The starting design is a 64-residue helical minibinder aimed at a PemK/MazF family toxin, part of a type II toxin-antitoxin system, from Rotaria sordida.

Target: MRAKISIKHIYAAGDLATMFIYNLGKKLRPVVILSSSMHNKLRGARLIIAPLSSKPSNTALHQFAINPTDTLYEQVLKQKSNILFDYSAMIPPSYVKPTYDGLNEATLEATLIWWRWCINSILVAD

Starting binder: SPELFAFLSAVAADGSAASKAFLVKQLKALEKNPDDIELLRREIREFVAENPQPEKARAILKGL

Predicted starting complex, target first:
């Protein structure tokens, strides 16, 4: 008997996906994958994601601006949108649908650097 | 410092190419030398002088 190896989609950091948010109605929202493919390929691993919002924030804390030109194919975002790191979550991969677009390399690097600083600002003892 | 973080947060949310380039440069420099705050303050003053910044970012800068 010949076993067929099934290859699951493995999300990478910077990938854009869509997600249903039941508590806010049945609405698809863009999210960015923040967790690395090395983590995401592990059996049972949850994704770390953050949503994007095109509505400006008065305080601008824990956010990072993404223009459509910061993405590889400009097919997901239609206008400037901010990654909302304070709304990040760990979720099963089944909760998101891939868009096959993602942040370009320079934008991903900047995103992850700023995310680390946001996390540090929350966790640093007073 | 909270004022410094607030300024960098405003830069991160701005979305202009100049703001993104500045943010990446300064955060990379801080990763190498996290205690060099005076150099960062000087770089911020130069960035603001060279770029027409939103009034929000300029207001935060007054607290630095």
């Amino acid at each position: 008997m010949r076993a067929k190896i099934s290859i699951k989609h493995i999300y990478a950091a910077g990938d854009l996906a869509t997600m249903f948010i039941y508590n806010l109605g049945k609405k698809l929202r863009p999210v960015v994958i923040l967790s690395s493919s090395m983590h995401n390929k592990l059996r049972g691993a949850r994704l770390i994601i953050a949503p994007l919002s095109s509505k400006p924030s008065n305080t601008a804390l824990h956010q990072f601006a993404i223009n459509p030109t910061d993405t590889l194919y400009e097919q997901v975002l239609k206008q400037k949108s901010n990654i909302l790191f304070d709304y990040s979550a760990m979720i099963p991969p089944s909760y998101v649908k891939p868009t096959y677009d993602g942040l370009n390399e320079a934008t991903l690097e900047a995103t992850l650097i700023w995310w680390r600083w946001c996390i540090n600002s929350i966790l640093v003892a007073d | 410092s909270p004022e410094l973080f607030a300024f960098l947060s405003a830069v991160a949310a701005d979305g202009s190419a100049a703001s993104k380039a500045f943010l990446v440069k300064q955060l990379k420099a801080l990763e190498k030398n996290p205690d060099d705050i005076e150099l960062l303050r000087r770089e911020i003053r130069e960035f603001v002088a060279e770029n027409p910044q939103p009034e929000k970012a300029r207001a935060i800068l007054k607290g630095l």

The binder's first two helices lay Phe5, Leu8, Ala12, Leu23, Leu27 and Leu30 against a hydrophobic patch around the target's Trp114 and Trp117. At the rim, binder Lys20, Lys28 and Glu31 form salt bridges with target Asp70, Glu109 and Arg116, respectively.

All structures and effects described here are computed predictions of the interface, not measurements. Each trial mutates the best binder so far, called the parent sequence, and is compared with it.

## Trial 1: positions 5, 8 and 27

Phe5→Met, Leu8→Pro and Leu27→Gln together rank far lower. All three original residues pack against the target's Trp114, and the variant has no reliable placement. Proline may disrupt the first helix, while glutamine brings a polar group to a greasy surface.

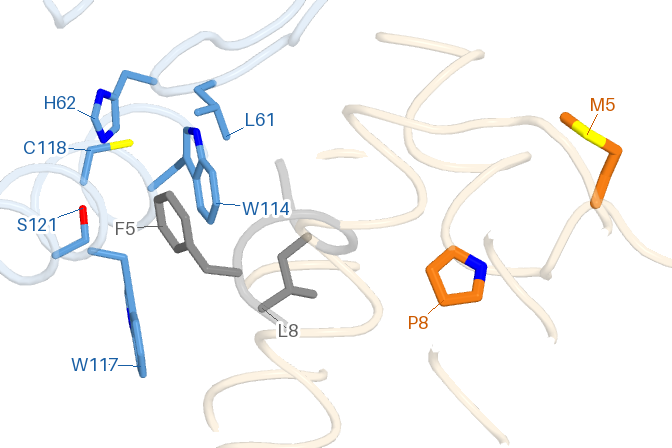
Phe5→Met and Leu8→Pro overlaid on the parent's pose near target Trp114 and Trp117, with old side chains gray, new ones orange and target residues blue. In every panel, a dashed line is a polar contact in that particular model; the text follows the consensus of the predictions, so the two can differ.

## Trial 2: positions 5, 20 and 27

Phe5→Tyr, Lys20→Leu and Leu27→Met are predicted to destabilize the complex severely. No convincing binding mode emerges. Leucine cannot reproduce Lys20's salt bridge or its hydrogen bond to the backbone of target Ala65, though the two milder substitutions may also contribute.

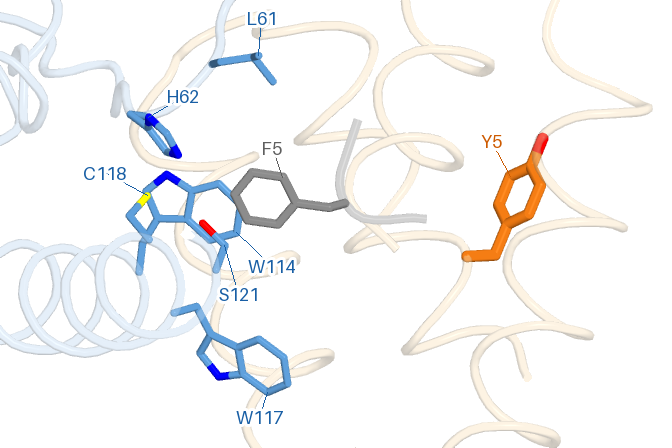
Phe5→Tyr overlaid on the parent's pose, near target Leu61, His62 and Trp114.

## Trial 3: positions 2, 9 and 17

With Pro2→Ser, Ser9→Ala and Ala17→Asp, the design ranks higher and becomes the parent sequence. Only position 9 steadily touches the target, meeting its Leu61 and Trp114 both before and after. Alanine favors helices and may suit these nonpolar neighbors, but the unchanged contacts leave the cause open.

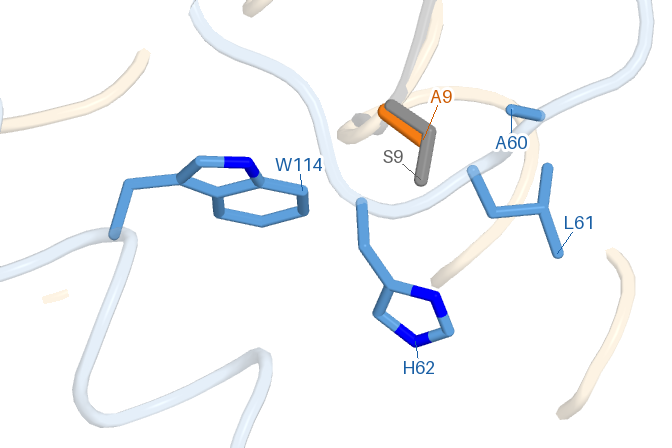
Ser9→Ala beside target Leu61 and Trp114.

## Trial 4: positions 13, 20 and 23

Ala13→Ser, Lys20→Ala and Leu23→Ile are predicted to diminish binding sharply. The variant's position on the target is uncertain. Alanine removes Lys20's charge, and isoleucine, which branches near the backbone, may fit target Phe64 and Trp114 less well than Leu23.

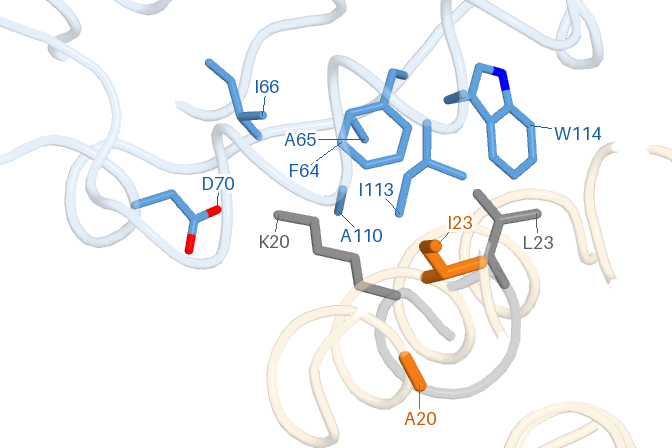
Leu23→Ile and Lys20→Ala near target Phe64, Asp70 and Trp114.

## Trial 5: positions 5, 12 and 14

The combination of Phe5→Trp, Ala12→Leu and Asp14→Glu ranks far lower. It cannot be placed with confidence. In the parent, Ala12 touches target Trp114 and makes a backbone-to-backbone hydrogen bond with target Ala65, so leucine may be too large for so close an approach. Tryptophan could likewise crowd Phe5's site.

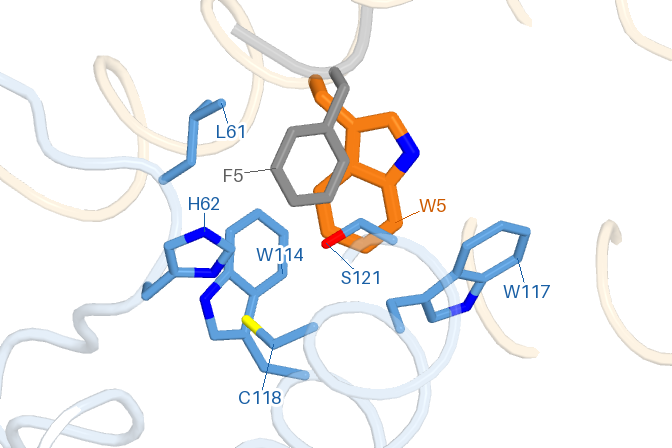
Phe5→Trp among target Leu61, His62, Trp114 and Cys118.

## Trial 6: positions 5, 14 and 30

Phe5→Met, Asp14→Glu and Leu30→Asn greatly destabilize the predicted complex. No dependable pose is found. Losing Phe5's ring and putting a polar amide where Leu30 meets target Trp117 could both weaken packing. Asp14 bonds to target Lys80 through its backbone, so its side chain's role is unclear.

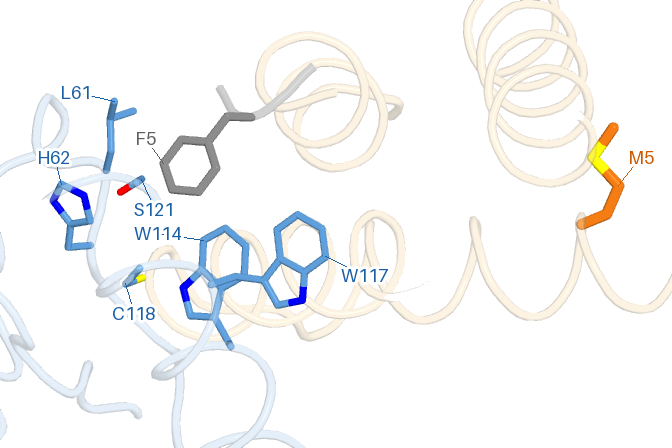
Phe5→Met overlaid on the parent's pose, near target Leu61 and Trp114.

## Trial 7: positions 13, 55 and 60

Ala13→Leu, Glu55→Lys and Ile60→Lys are predicted to boost binding, and all three carry forward. Leu13 keeps the backbone hydrogen bond to target Lys80 and adds packing against target Asn58, Ala60 and Gln63. That may offset the loss of binder Lys56's hydrogen bond to the same Asn58. Neither new lysine makes steady contact, though indirect effects are possible.

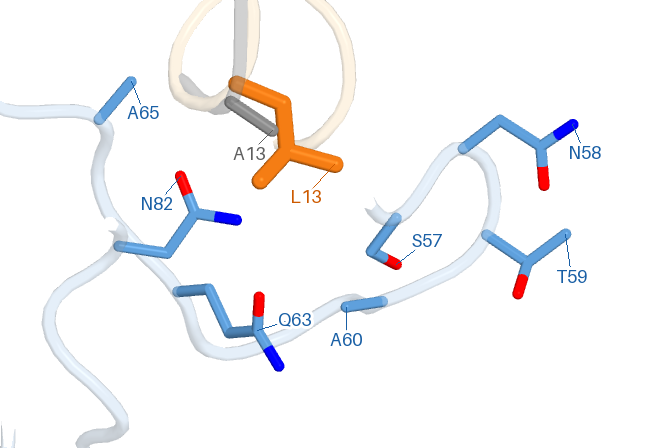
Ala13→Leu beside target Asn58, Ala60 and Gln63.

## Trial 8: positions 26, 30 and 54

A variant with Gln26→Asn, Leu30→Phe and Pro54→Leu ranks higher and takes over as parent. Phe30 meets target Trp117 as leucine did, perhaps with a broader surface, while the other two positions make no steady contact. Binder Leu8 now also reaches Trp117 and Val24 reaches target Glu109, although Leu23 leaves target Trp114.

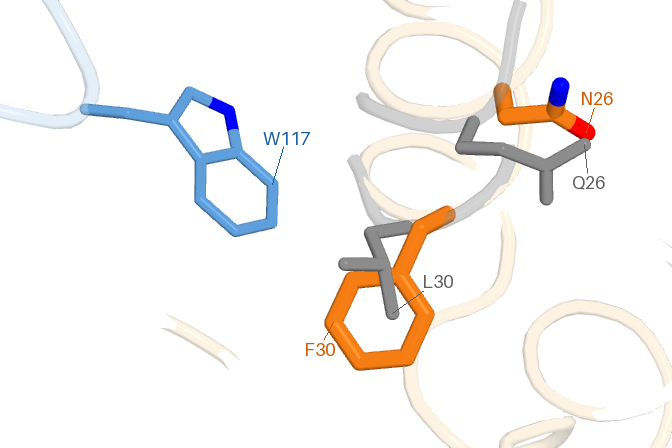
Leu30→Phe and Gln26→Asn, with target Trp117.

## Trial 9: positions 7, 9 and 13

Phe7→Glu, Ala9→Ser and Leu13→Ala are predicted to diminish binding. Ser9 keeps target Leu61 but loses Trp114, Ala13 retains only its backbone bond, and binder Ala12 loses target Phe64. Thinner packing is a plausible cause, although Glu7, without steady contacts, might act through the binder's fold.

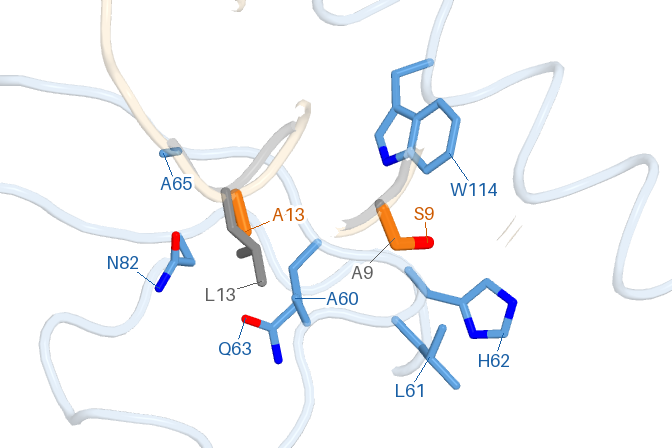
Leu13→Ala and Ala9→Ser near target Leu61, Gln63 and Trp114.

## Trial 10: positions 7, 13 and 26

Phe7→His, Leu13→Ala and Asn26→Gln leave the ranking about level, so the parent stays. Position 13 again loses its packing, but binder Lys60 and Leu61 gain contacts on the target's loop, and binder Asp17 no longer sits close to the like charge of target Asp70. Leu13 thus appears dispensable when other changes compensate.

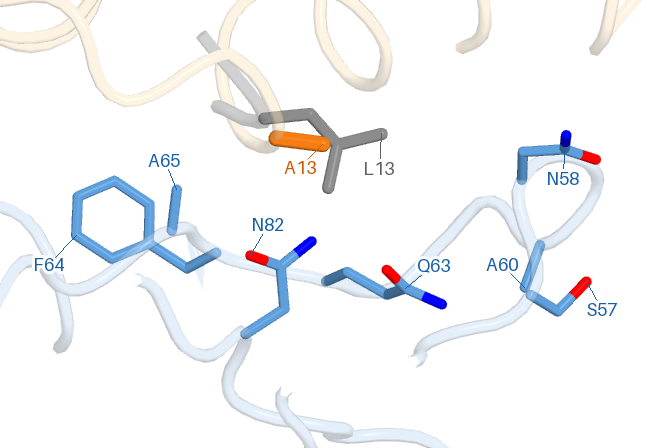
Leu13→Ala near target Asn58, Ala60 and Gln63.

## Trial 11: positions 5, 6 and 24

Phe5→Met, Ala6→Gly and Val24→Ala rank far lower. Met5 holds target Leu61 and Trp117 but loses His62, Trp114, Cys118 and Ser121. Ala24 keeps target Ala110 while losing Glu109 and Ile113. Both helices therefore cover less of the target, and glycine may also loosen the first.

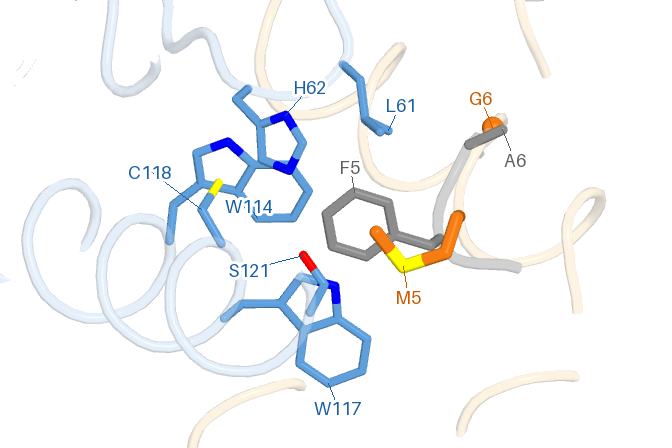
Phe5→Met and Ala6→Gly near target Leu61, Trp114 and Trp117.

## Trial 12: positions 5, 8 and 20

Introducing Phe5→Asn, Leu8→Asn and Lys20→Val is predicted to destabilize the complex greatly. The model finds no trustworthy arrangement. Small polar amides are probably poor partners for the target's Trp114 and Trp117, and valine cannot pair with its Asp70.

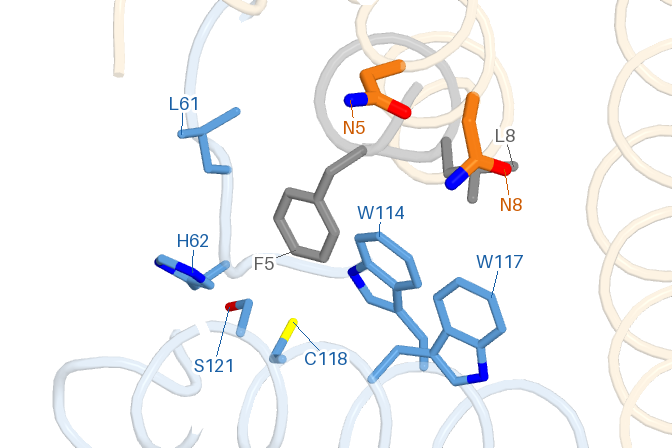
Phe5→Asn and Leu8→Asn overlaid on the parent's pose, near target Trp114 and Trp117.

## Trial 13: positions 14, 20 and 30

Asp14→Glu, Lys20→Met and Phe30→His rank much lower. How the variant would sit is unresolved. Methionine could mimic Lys20's packing on target Phe64 and Ala110, but not its polar bonds. Histidine offers target Trp117 a smaller, more polar ring.

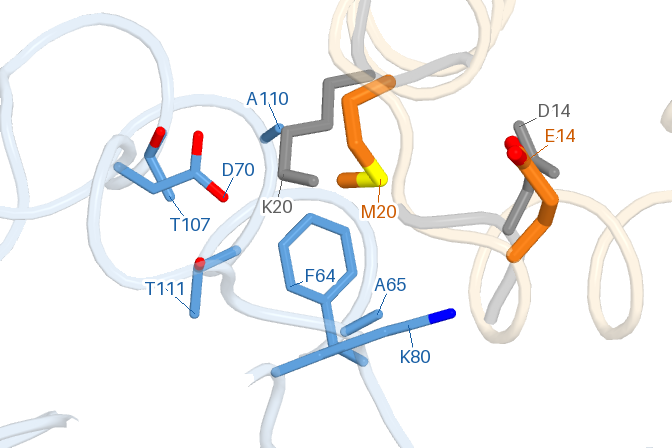
Lys20→Met and Asp14→Glu overlaid on the parent's pose, near target Asp70 and Lys80.

## Trial 14: positions 5, 17 and 27

Phe5→Thr, Asp17→Tyr and Leu27→Asn are predicted to diminish binding substantially. The binder shifts, with Thr5 touching only target Trp117 and Asn27 only target Ile113. Both lose target Trp114, as does Ala9, and Lys28's salt bridge breaks. Any relief from removing Asp17's charge near target Asp70 is evidently outweighed.

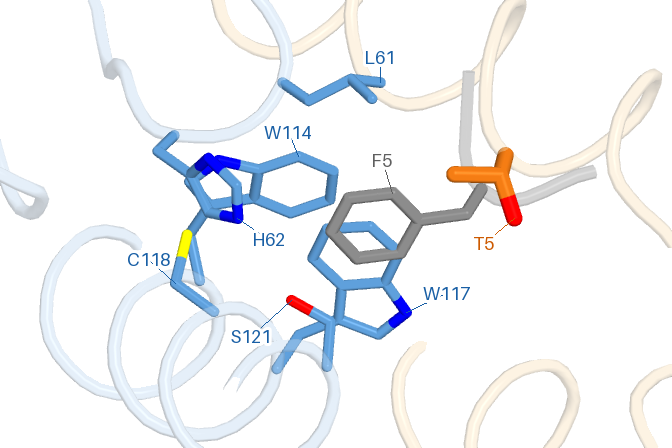
Phe5→Thr near target Trp114 and Trp117.

## Trial 15: positions 13, 27 and 28

With Leu13→Ser, Leu27→Tyr and Lys28→Leu, the design ranks far lower. Ser13 keeps just its backbone bond, and Tyr27 trades target Trp114 for Arg116, suggesting that the ring fits leucine's site poorly. Leu28 loses both the bridge to target Glu109 and packing on target Ile113, while binder Glu31 lets go of target Trp117.

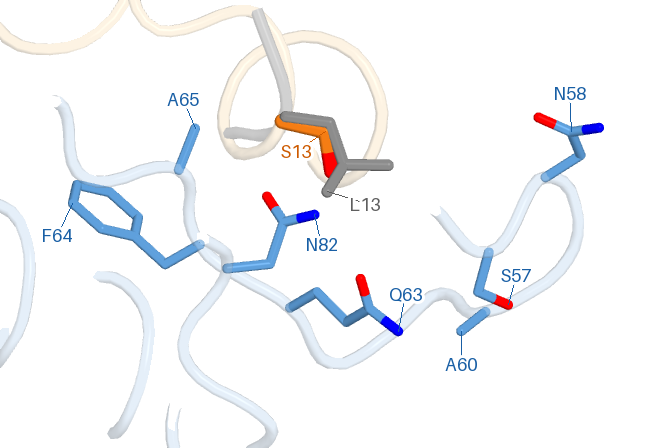
Leu13→Ser near target Asn58, Ala60 and Gln63.

## Trial 16: positions 9, 14 and 31

Ala9→Asp, Asp14→Arg and Glu31→Gln strongly destabilize the modelled complex. No pose is credible, but each charge change suggests a problem. Asp9 would face the target's nonpolar Leu61 and Trp114, Arg14 might repel its Lys80, and Gln31 cannot form the salt bridge to its Arg116.

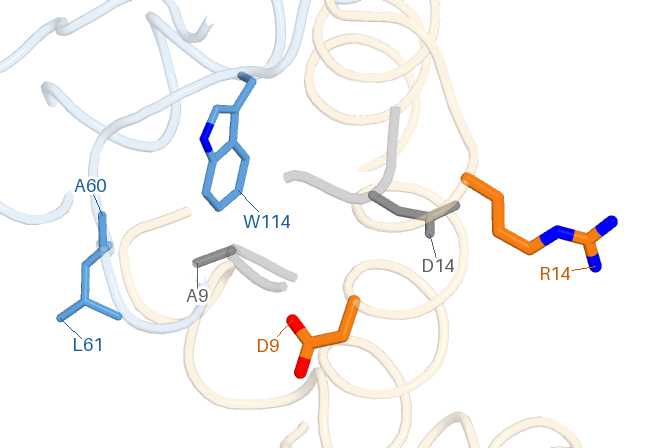
Ala9→Asp and Asp14→Arg overlaid on the parent's pose, with target Ala60, Leu61 and Trp114.

## Trial 17: positions 6, 30 and 49

Ala6→Pro, Phe30→Tyr and Ala49→Glu leave predicted binding essentially unchanged, and the parent is kept. Tyr30 preserves the contact with target Trp117, suggesting that either ring serves, although binder Glu31 stops packing there. Pro6 only grazes target Leu61, as alanine did, and Glu49 makes no steady contact.

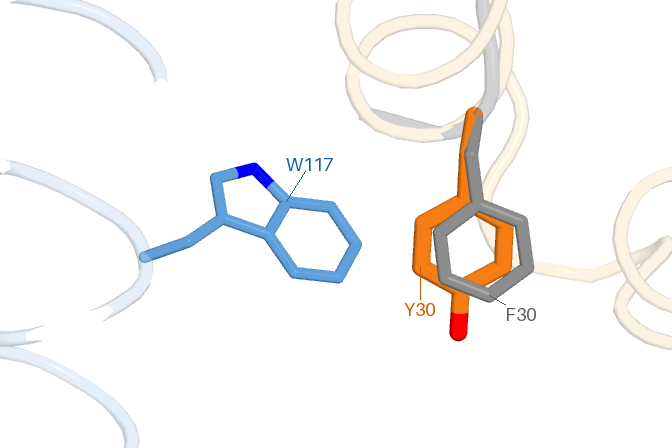
Phe30→Tyr beside target Trp117.

## Trial 18: positions 6, 7 and 35

Ala6→Arg, Phe7→Trp and Asp35→Asn are predicted to stabilize the complex, giving a new parent. Arg6 merely brushes target Leu61 and the other two make no steady contact, so the effect looks indirect. Binder Arg41 gains a salt bridge to target Asp126, and binder Leu61 and Leu64 settle against the target's Leu61. These gains may outweigh Phe5's loss of target Leu61 and Ser121, and Lys20's lost hydrogen bond to target Ala65.

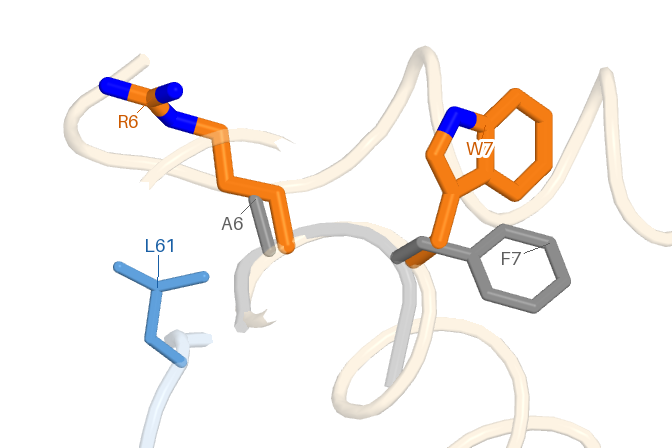
Ala6→Arg and Phe7→Trp, with target Leu61.

## Trial 19: positions 2, 6 and 8

Ser2→Asn, Arg6→Lys and Leu8→Glu rank lower. Lys6 packs on target Leu61, while Glu8 stays against target Trp114 and Trp117 and hydrogen bonds to the latter. However, binder Glu31 loses its own bond to Trp117, and Arg41's salt bridge disappears. Placing a charge against the two rings may also cost more than the new bond repays.

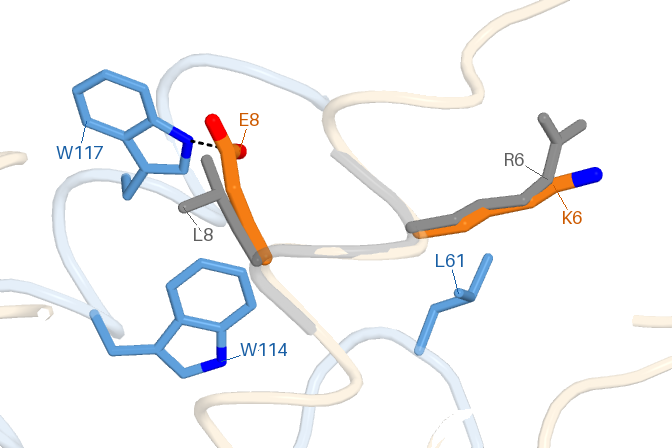
Leu8→Glu and Arg6→Lys near target Leu61, Trp114 and Trp117.

## The resulting design

The best design comes from trial 18 and carries the mutations of trials 3, 7, 8 and 18. It ranks far higher than the start, with a confidently predicted interface.

Final binder: SSELFRWLAAVALDGSDASKAFLVKNLKAFEKNPNDIELLRREIREFVAENPQLKKARAKLKGL

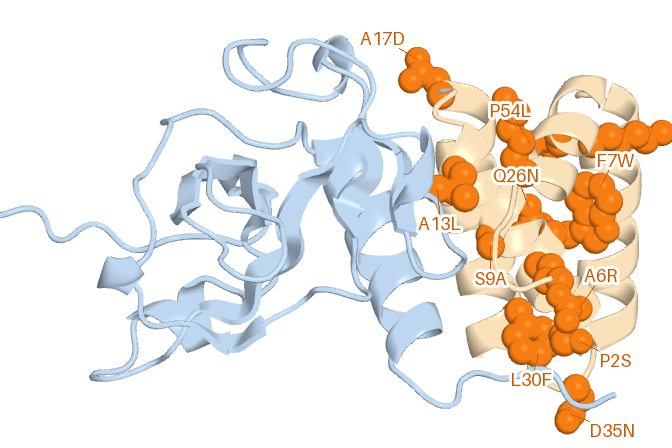
The final complex, with the target pale blue, the binder pale orange and side chains that differ from the start as orange spheres.

## What the target wants

Because mutations came in threes, preferences at single positions are inferences. The predictions favor hydrophobic cover for the target's Trp114 and Trp117, supplied by binder Phe5, Leu8, Leu27 and phenylalanine or tyrosine at position 30. Alanine suits the close approaches at positions 9 and 12, while Leu23 and Val24 extend the packing to target Phe64 and Ile113. Leucine at position 13 adds contact but appears optional.

Around this core, the predictions favor complementary charges: binder Lys20 with target Asp70, Lys28 with Glu109, Glu31 with Arg116, and Arg41 with Asp126. The binder's backbone at positions 12 to 15 adds hydrogen bonds to target Ala65, Lys80 and Asn67.

Every variant replacing Phe5, Asp14, Lys20 or Leu27 ranks far lower, so these are best left alone. The predictions also disfavor small polar or charged side chains in the hydrophobic patch, and the removal of salt bridges at its rim. Improvements come from modest changes at its edge and at positions with little direct contact, leaving the central residues in place.